Shaping a minibinder for a Snodgrassella Fido domain protein

The starting design is a helical minibinder of 85 residues. It lays its first two helices against a helical face of the target, a Fido domain-containing protein from Snodgrassella, while its fourth helix reaches a nearby loop. All structures and binding effects here come from computation rather than experiment.

Target sequence: MNTIIYLEPAEVIANHDKIILASGGLSGLRDEGLLDSALTMIQNDLYYPTFSSKLVHLIFSINKNHCFCDGNKRTSISSGASFLLKNGWSPGFVKFFIINMENVVVRLADDEINKDELALIINILLLRFEINQSLSRPNLEIKLKLKISDTYNKTIKMLKDWNLIDLKPISKEEFRLITCLEKKHKKHKKHKKHKKFKN

Starting binder: RPELTAGDRQAIERLVERLLILARLSDRRNPDLAEEIDEIIEELLRFMDNEELRRLAEELRSSRGSSRDWRPFIAFFDDIRRARR

Computed backbone of the complex, before any changes:
């Protein structure tokens, strides 16, 4: 990502209008200044120095500050998804992000998680994307790939133990698929099992 | 050591950036995990032979309690991304 591409208020409002049309509820902005502030503040690198800190604040602001009369939870996710897409995350990852964020934004609205906990959750979701990109590289040492995978699995276990989010760990089979690591024996017996595991 | 492609370097740099952020966010709540993440960051940076980024990562690690200044981190990664345009 060379330069961050930011959302415009019109784009967020259009996404919100689609959500209300599909699900019902009161349309419109409750406070135009709150939306404008959220979209402008994330552009300030002194306060939001990383892409993820901007993403966290974007979602938090739309959700918690109630920029709209209704649909703030779904609009916060759709705004985050649009921000990711504009900045080079694949549609496949964005789908994974949306699915895992659905319960998170409900709990954020209910004050069951705070902004720091939201930041941990969002960063672990983004980390999974980067892990998949790096583990697929043949020139990275297998010992280091194992250490990265194990640390990711420890981290998501911690988040589950803290009741923040329940993510699937990287299994041994998934690790082998991502790293293209073949089993050392019984290739003939594993012919049809070899082709089942992706991602 | 096999030669890294430009794609390899970009993928590893993005992973390092993400791990630096995660270690900083984890520091107060689980310092043992933050330390483990730092070890991975150091291994990745030695693998890439990128001494400047390794020094920056150490500076960010030593300043975690203060949460002070991300600007050297941002500037370094912005320069790398700009050079790869």
């Amino acid at each position: 990502m060379n330069t961050i591409i930011y959302l415009e208020p019109a784009e967020v409002i259009a996404n919100h209008d689609k959500i209300i049309l599909a699900s019902g509820g009161l349309s419109g902005l409750r406070d135009e200044g709150l939306l404008d502030s959220a979209l402008t503040m994330i552009q300030n690198d002194l306060y939001y120095p990383t892409f993820s800190s901007k993403l966290v604040h974007l979602i938090f602001s739309i959700n918690k500050n109630h920029c709209f009369c209704d649909g703030n939870k779904r609009t916060s996710i759709s705004s985050g998804a649009s921000f990711l897409l504009k900045n080079g995350w694949s549609p496949g990852f964005v789908k994974f992000f949306i699915i895992n964020m659905e319960n998170v934004v409900v709990r954020l609205a209910d004050d069951e998680i705070n902004k720091d906990e939201l930041a941990l959750i969002i960063n672990i979701l983004l980390l999974r994307f980067e892990i998949n990109q790096s583990l697929s590289r043949p020139n990275l040492e297998i010992k280091l790939k194992l250490k990265i995978s194990d640390t990711y699995n420890k981290t998501i276990k911690m988040l589950k133990d803290w009741n923040l989010i329940d993510l699937k760990p990287i299994s041994k089979e998934e690790f082998r698929l991502i790293t293209c690591l073949e089993k050392k024996h019984k290739k003939h017996k594993k012919h049809k099992k070899h082709k089942k595991f992706k991602n | 050591r096999p030669e890294l492609t430009a794609g390899d370097r970009q993928a590893i740099e993005r992973l390092v950036e993400r791990l630096l952020i995660l270690a900083r966010l984890s520091d107060r709540r689980n310092p043992d995990l933050a330390e483990e993440i730092d070890e991975i960051i150091e291994e990745l940076l030695r693998f890439m032979d990128n001494e400047e980024l390794r020094r920056l990562a150490e500076e960010l690690r030593s300043s975690r309690g203060s949460s002070r200044d991300w600007r050297p981190f941002i500037a370094f990664f912005d320069d790398i991304r700009r050079a790869r345009r």

Each step is compared with the current lead, initially this design. Replaced residues always belong to the binder, and the partners they touch belong to the target.

Q: Asp8 forms a salt bridge with target Arg137, Ile21 rests on Thr50, Glu43 pairs with Lys147, and Arg81 touches Met1. What happens with isoleucine in place of Asp8 and Glu43, and serine in place of Ile21 and Arg81?

A: Predicted affinity decreases sharply, and no reliable binding arrangement emerges. Removing acids that face positive target residues is a plausible cause.

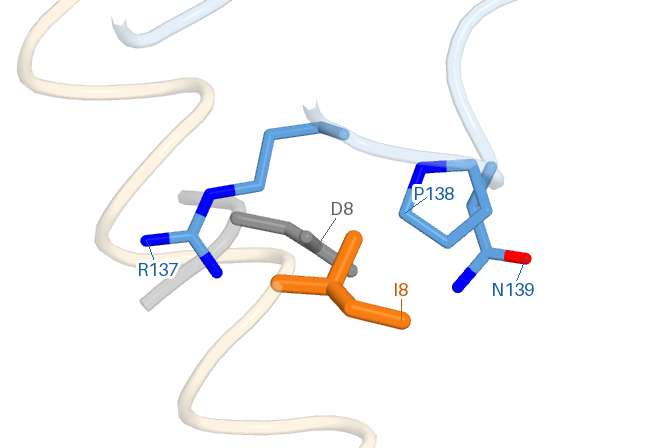
Isoleucine (orange) in place of Asp8 (gray), with target Arg137, Pro138 and Asn139 (blue). Throughout, dashed lines are the polar contacts of just the one model drawn; the description keeps to bonds found in a majority of the models.

Q: Ile12 and Arg82 hardly reach the target, Arg29 meets Glu117 and Trp162, and Phe47 lies on Asn139 and Leu140. What about lysine in place of Ile12, tryptophan for Arg29, histidine for Phe47 and threonine for Arg82?

A: The set is predicted to be neutral, so the lead stays. Lys12 takes over the contacts His47 gives up, and Trp29 lies against target Leu120 and Trp162, perhaps offsetting the lost salt bridge.

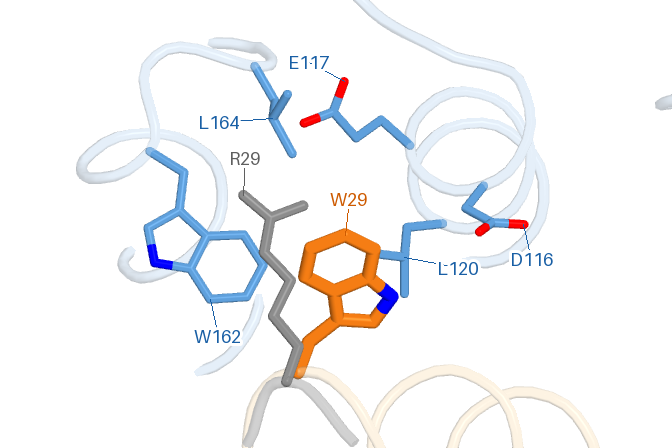
Tryptophan in place of Arg29, near target Glu117, Leu120 and Trp162.

Q: Leu15 rests on target Glu130, Ser26 grazes Leu120, Arg29 pairs with Glu117, and Trp70 covers Pro49 and Thr50. How does lysine in place of Leu15 fare, with glutamate for Arg29 and glutamine for Ser26 and Trp70?

A: The predicted effect is strongly negative, leaving the binder's placement uncertain. Glu29 would face a like charge, and Lys15 would bring charge near nonpolar target residues.

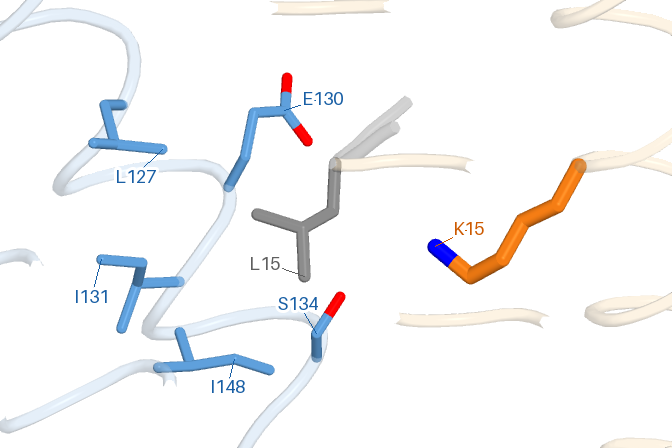
Lysine in place of Leu15, near target Leu127, Glu130 and Ile131.

Q: Arg1 pairs with target Glu141, Leu15 meets Glu130, Leu19 meets Leu127, and Arg81 meets Met1. What follows from tryptophan in place of Arg1 and Leu15, glutamine for Leu19 and tyrosine for Arg81?

A: This is predicted to impair binding severely, and no dependable complex results. Trp15 may be too bulky, and Gln19 too polar for a leucine partner.

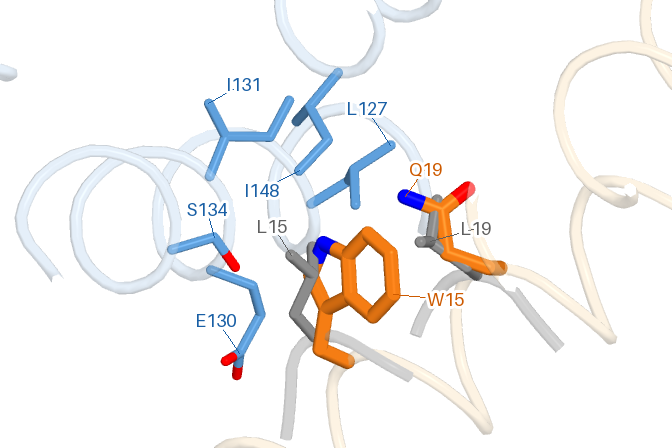
Tryptophan in place of Leu15 and glutamine for Leu19, near target Leu127, Glu130 and Ile131.

Q: Two loop residues, Pro2 and Asn30, touch the target, the first at Asn139 and the second at Met158 and Trp162. What does leucine in place of Pro2 do, together with alanine for Asn30?

A: Predicted affinity increases, and this design becomes the current lead. Both positions keep their partners. Alanine may suit the nonpolar methionine and tryptophan better than an amide does, though neither replacement is tested alone.

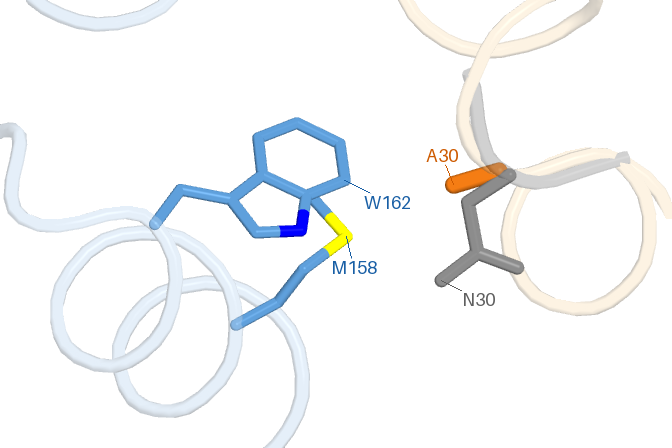
Alanine in place of Asn30, beside target Met158 and Trp162.

Q: Asp8 pairs with target Arg137, while Leu44 sits against Leu140 and Leu144. What if we put leucine in place of Asp8 and lysine in place of Leu44?

A: The pair is predicted to be highly deleterious, with no trustworthy fit. It removes a salt bridge and pushes a charge toward leucines, either of which could be costly.

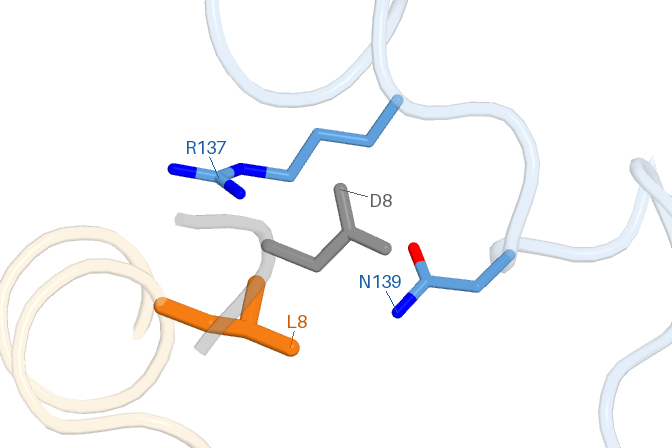
Leucine in place of Asp8, near target Arg137 and Asn139.

Q: Arg1 now has no lasting partner, and Arg14 forms a salt bridge with target Glu130. What comes of valine in place of Arg1 and glutamine for Arg14?

A: Predicted affinity is essentially unchanged, and the lead stands. Gln14 only brushes Glu130, but binder Arg18 picks up the salt bridge, which probably compensates.

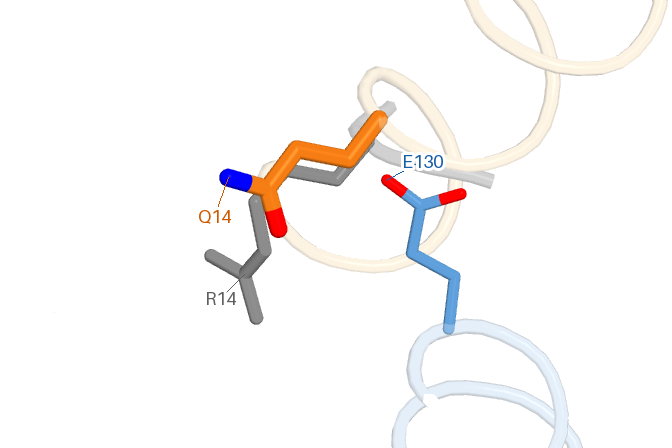
Glutamine in place of Arg14, beside target Glu130.

Q: Leu22 lightly touches target Leu120, Ile124 and Leu127; Leu25 rests on Ala119, Leu120 and Asn123; Glu36 pairs with Lys154; and Phe73 has no regular partner. What about lysine in place of Leu22, glutamine for Leu25, isoleucine for Glu36 and methionine for Phe73?

A: The predicted effect is very negative, and the binder finds no convincing position. Polar side chains at 22 and 25 would likely shed water without gaining good partners on this greasy surface.

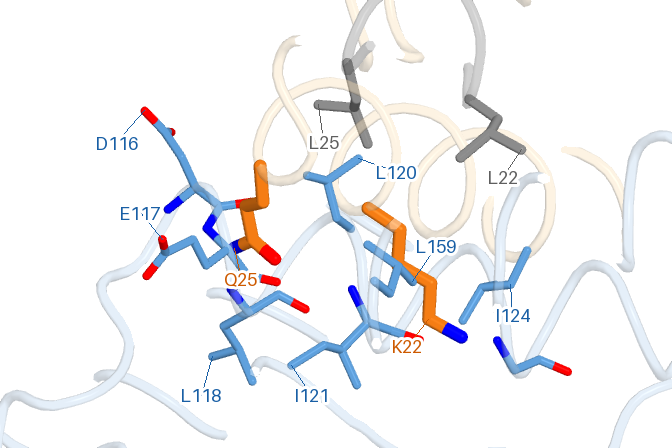
Glutamine in place of Leu25 and lysine for Leu22, near target Leu120 and Ile124.

Q: Leu15 touches target Glu130 and Ser134, and Ile40 spans Lys147, Ile148 and Thr151. How do glutamine in place of Leu15 and valine in place of Ile40 compare?

A: They are predicted to impair binding. Gln15 hydrogen-bonds to Ser134, but the shorter Val40 loses Ile148. The new bond apparently does not repay the lost packing.

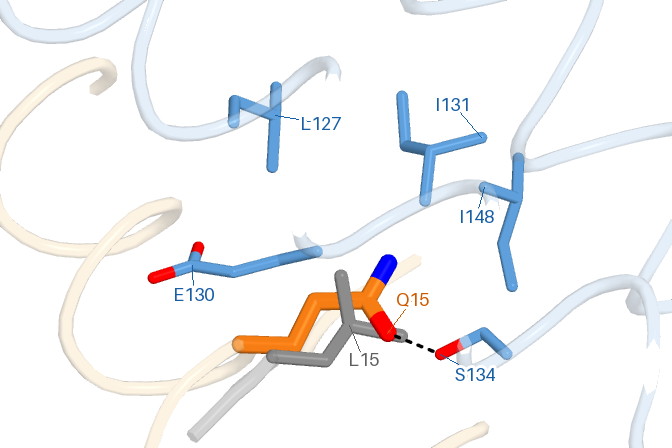
Glutamine in place of Leu15, near target Glu130 and Ser134.

Q: The backbones of Glu3 and Ala11 engage target Asn139 and Ser134 respectively, Ile12 touches Leu140, and Arg14 pairs with Glu130. What happens with phenylalanine in place of Glu3, isoleucine for Ala11, and leucine for Ile12 and Arg14?

A: Predicted affinity decreases. The binder docks differently, with Ile11 on Glu130, Leu14 on Leu126 and Leu127, and positions 3 and 12 detached. The added nonpolar groups may favor this other alignment.

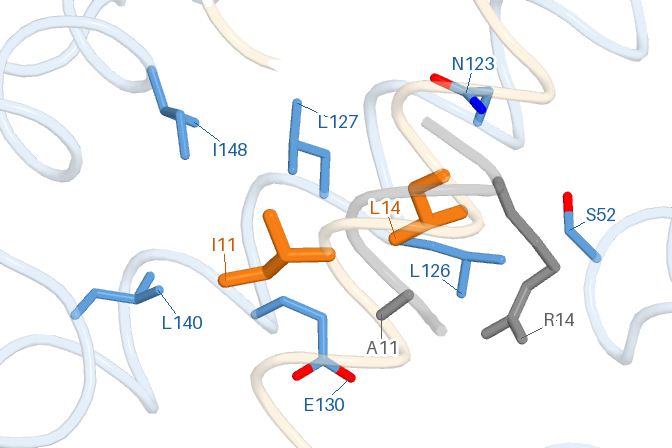
Leucine in place of Arg14 and isoleucine for Ala11, with target Leu126, Leu127 and Glu130.

Q: Arg1 is unpartnered, Arg18 hydrogen-bonds to target Ser52 and Asn123, Ile40 reaches Ile148, and Phe47 covers Asn139 and Leu140. What about methionine in place of Arg1, glycine for Arg18, leucine for Ile40 and glutamate for Phe47?

A: The combination is predicted to be neutral and is not kept. Leu40 preserves isoleucine's contacts, while Gly18 loses the hydrogen bonds and Glu47 approaches the like-charged Glu141. New packing of binder Leu15 against target Ile131 and Ile148 may balance these costs.

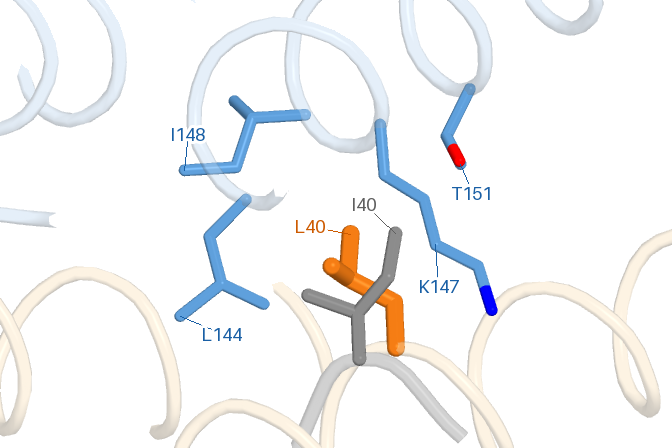
Leucine in place of Ile40, near target Lys147, Ile148 and Thr151.

Q: Leu19 meets target Leu127, Leu25 and more lightly Ser26 meet Leu120, and Glu36 pairs with Lys154. What results from valine in place of Leu19 and Leu25, histidine for Ser26 and glutamine for Glu36?

A: Predicted affinity decreases steeply. His26 hydrogen-bonds to Thr155, and Gln36 to Asp150 and Thr151, but Val19 scarcely reaches Leu127 and Val25 loses Ala119 and Asn123. Valine seems too short here.

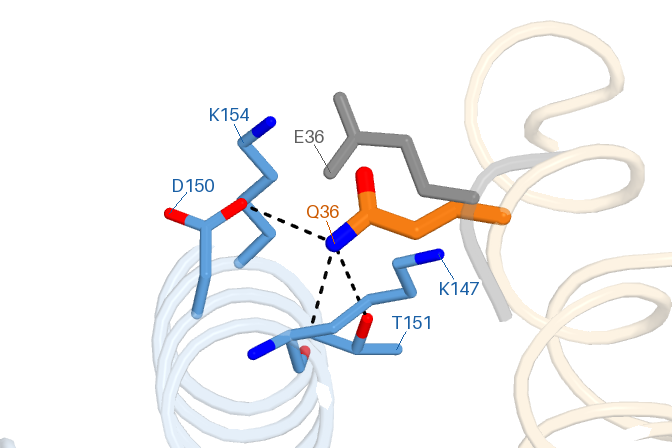
Glutamine in place of Glu36, near target Asp150, Thr151 and Lys154.

Q: Leu25 covers target Ala119, Leu120 and Asn123, while Glu43 touches Leu144 and pairs with Lys147. What is the effect of glycine in place of Leu25 and methionine for Glu43?

A: The predicted effect is negative. Gly25 loses contact, and Met43 keeps its neighbors without the salt bridge. Both losses may matter, and glycine can also loosen a helix.

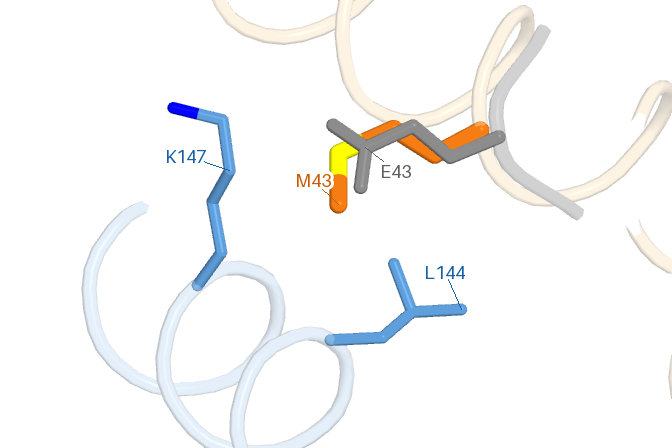
Methionine in place of Glu43, beside target Leu144 and Lys147.

Q: Arg1 holds no partner, whereas Leu33 lies on target Thr155 and Met158. What about phenylalanine in place of Arg1 and glutamate for Leu33?

A: These are predicted to be strongly deleterious, with no credible docking. Since position 1 has tolerated nonpolar replacements, a charge against Met158 is the likelier cause.

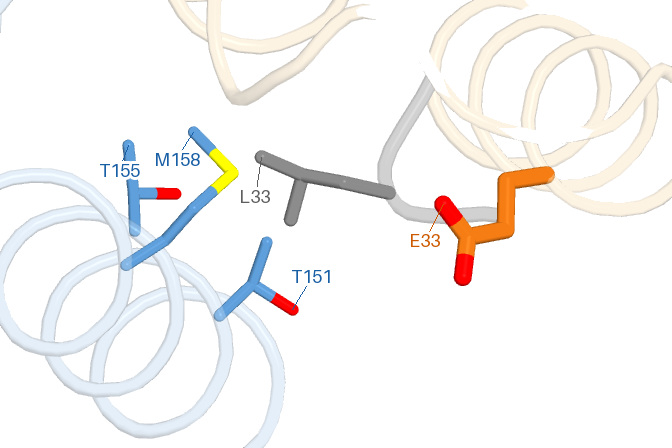
Glutamate in place of Leu33, near target Thr155 and Met158.

Q: Arg14 pairs with target Glu130, and Leu33 touches Thr155 and Met158. How do lysine in place of Arg14 and isoleucine for Leu33 fare?

A: The predicted effect is negligible, so the lead remains. Binder Arg18 again takes over Glu130, and Ile33 moves onto Lys154. Staying nonpolar at 33 may be enough.

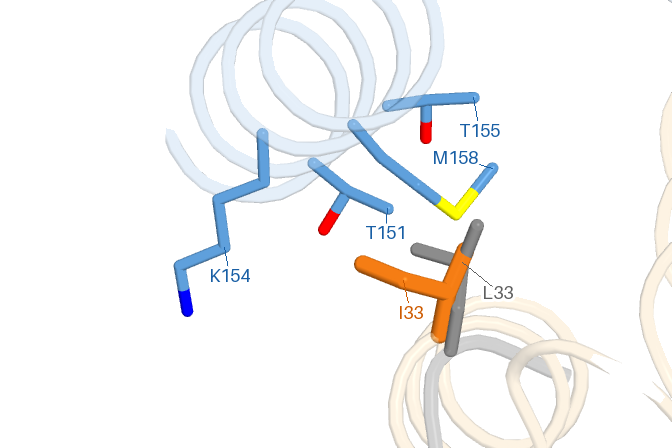
Isoleucine in place of Leu33, near target Lys154, Thr155 and Met158.

Q: Asp8 pairs with target Arg137, Arg18 bonds to Ser52 and Asn123, Leu19 rests on Leu127, and Arg81 skims Asn2. What follows from tyrosine in place of Asp8, threonine for Arg18, aspartate for Leu19 and tryptophan for Arg81?

A: The set is predicted to impair binding. The binder shifts, Tyr8 lands on Leu140 and Leu144, and Thr18 keeps Asn123, but Asp19 and Trp81 touch nothing consistently. Losing the anchors at 8 and 19 may let it slide.

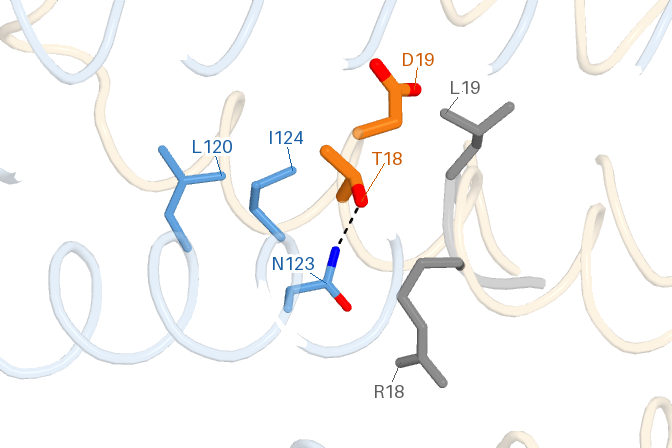
Threonine in place of Arg18 and aspartate for Leu19, near target Leu120, Asn123 and Ile124.

Q: Glu36 pairs with target Lys154, Glu39 and Glu43 pair with Lys147, and Arg81 skims Asn2. What happens with leucine in place of Glu36 and Arg81, and aspartate in place of Glu39 and Glu43?

A: This is predicted to improve binding, giving a new lead. Leu36 lies across Thr151, Lys154 and Met158, both aspartates retain Lys147, and Leu81 has no stable partner. Extra nonpolar contact with the Lys147 pairing intact may explain the gain. Leu36 cannot take sole credit, and isoleucine there was part of a much poorer set.

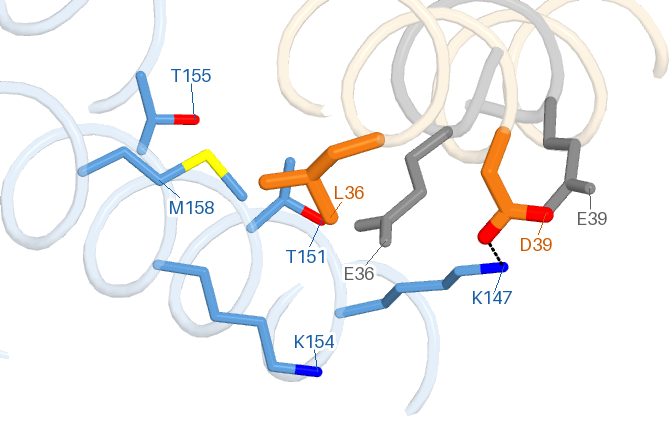
Leucine in place of Glu36 and aspartate for Glu39, near target Lys147, Thr151, Lys154 and Met158.

Q: Leu2 touches target Asn139, Leu19 touches Leu127, Ala30 touches Trp162, and Leu44 touches Leu144. What about glycine in place of Leu2, valine for Leu19, histidine for Ala30 and phenylalanine for Leu44?

A: Predicted affinity decreases greatly. Gly2 and Val19 lose contact, while His30 and Phe44 keep their partners. The binder shifts and its Asp39 parts from Lys147, perhaps because the larger side chains pry the surfaces apart.

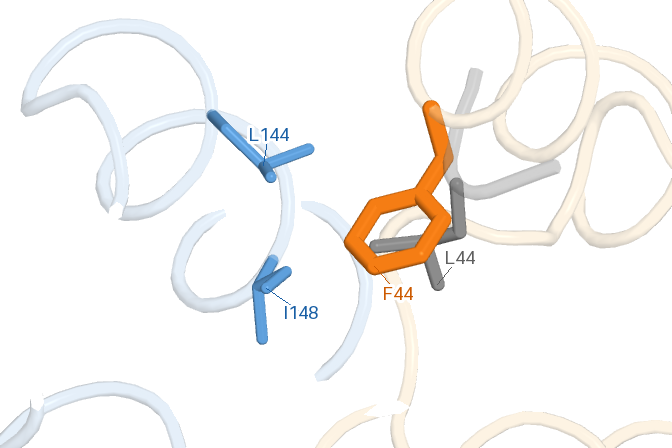
Phenylalanine in place of Leu44, beside target Leu144 and Ile148.

The best design overall carries Leu2, Ala30, Leu36, Asp39, Asp43 and Leu81. It is predicted to bind far better than the starting design, with a confidently modelled interface.

Final binder: RLELTAGDRQAIERLVERLLILARLSDRRAPDLAELIDDIIEDLLRFMDNEELRRLAEELRSSRGSSRDWRPFIAFFDDILRARR

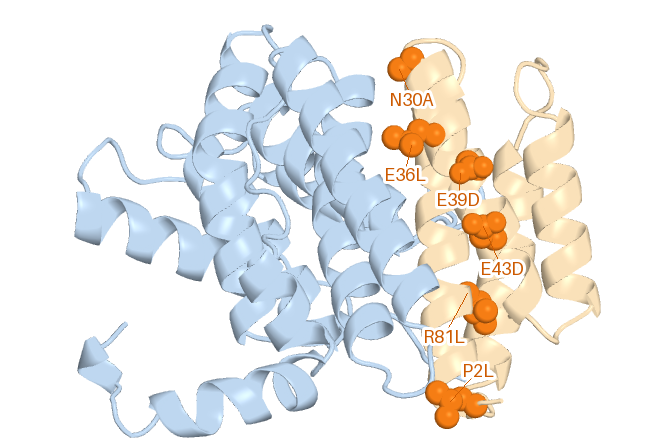
The final complex, with the target pale blue, the binder pale orange and side chains that differ from the start as orange spheres.

The predictions favor a nonpolar core flanked by matched charges, though replacements always come in groups, so individual roles are inferred. On the binder's first helix, they favor leucines at 15, 19, 22 and 25, facing the target surface around Leu120, Leu127 and Ile148. Alanine at 30, leucine or isoleucine at 33 and 40, and leucine at 36 and 44 suit the target stretch from Leu144 to Trp162.

At the edges, the favored designs keep binder Asp8 against target Arg137 and acids at 39 and 43 against Lys147. An arginine at 14 or 18 can serve target Glu130, and binder position 1 appears flexible. The predictions argue against making the core polar or charged, shortening its leucines, or crowding it with aromatic rings, even when a new hydrogen bond comes with the change.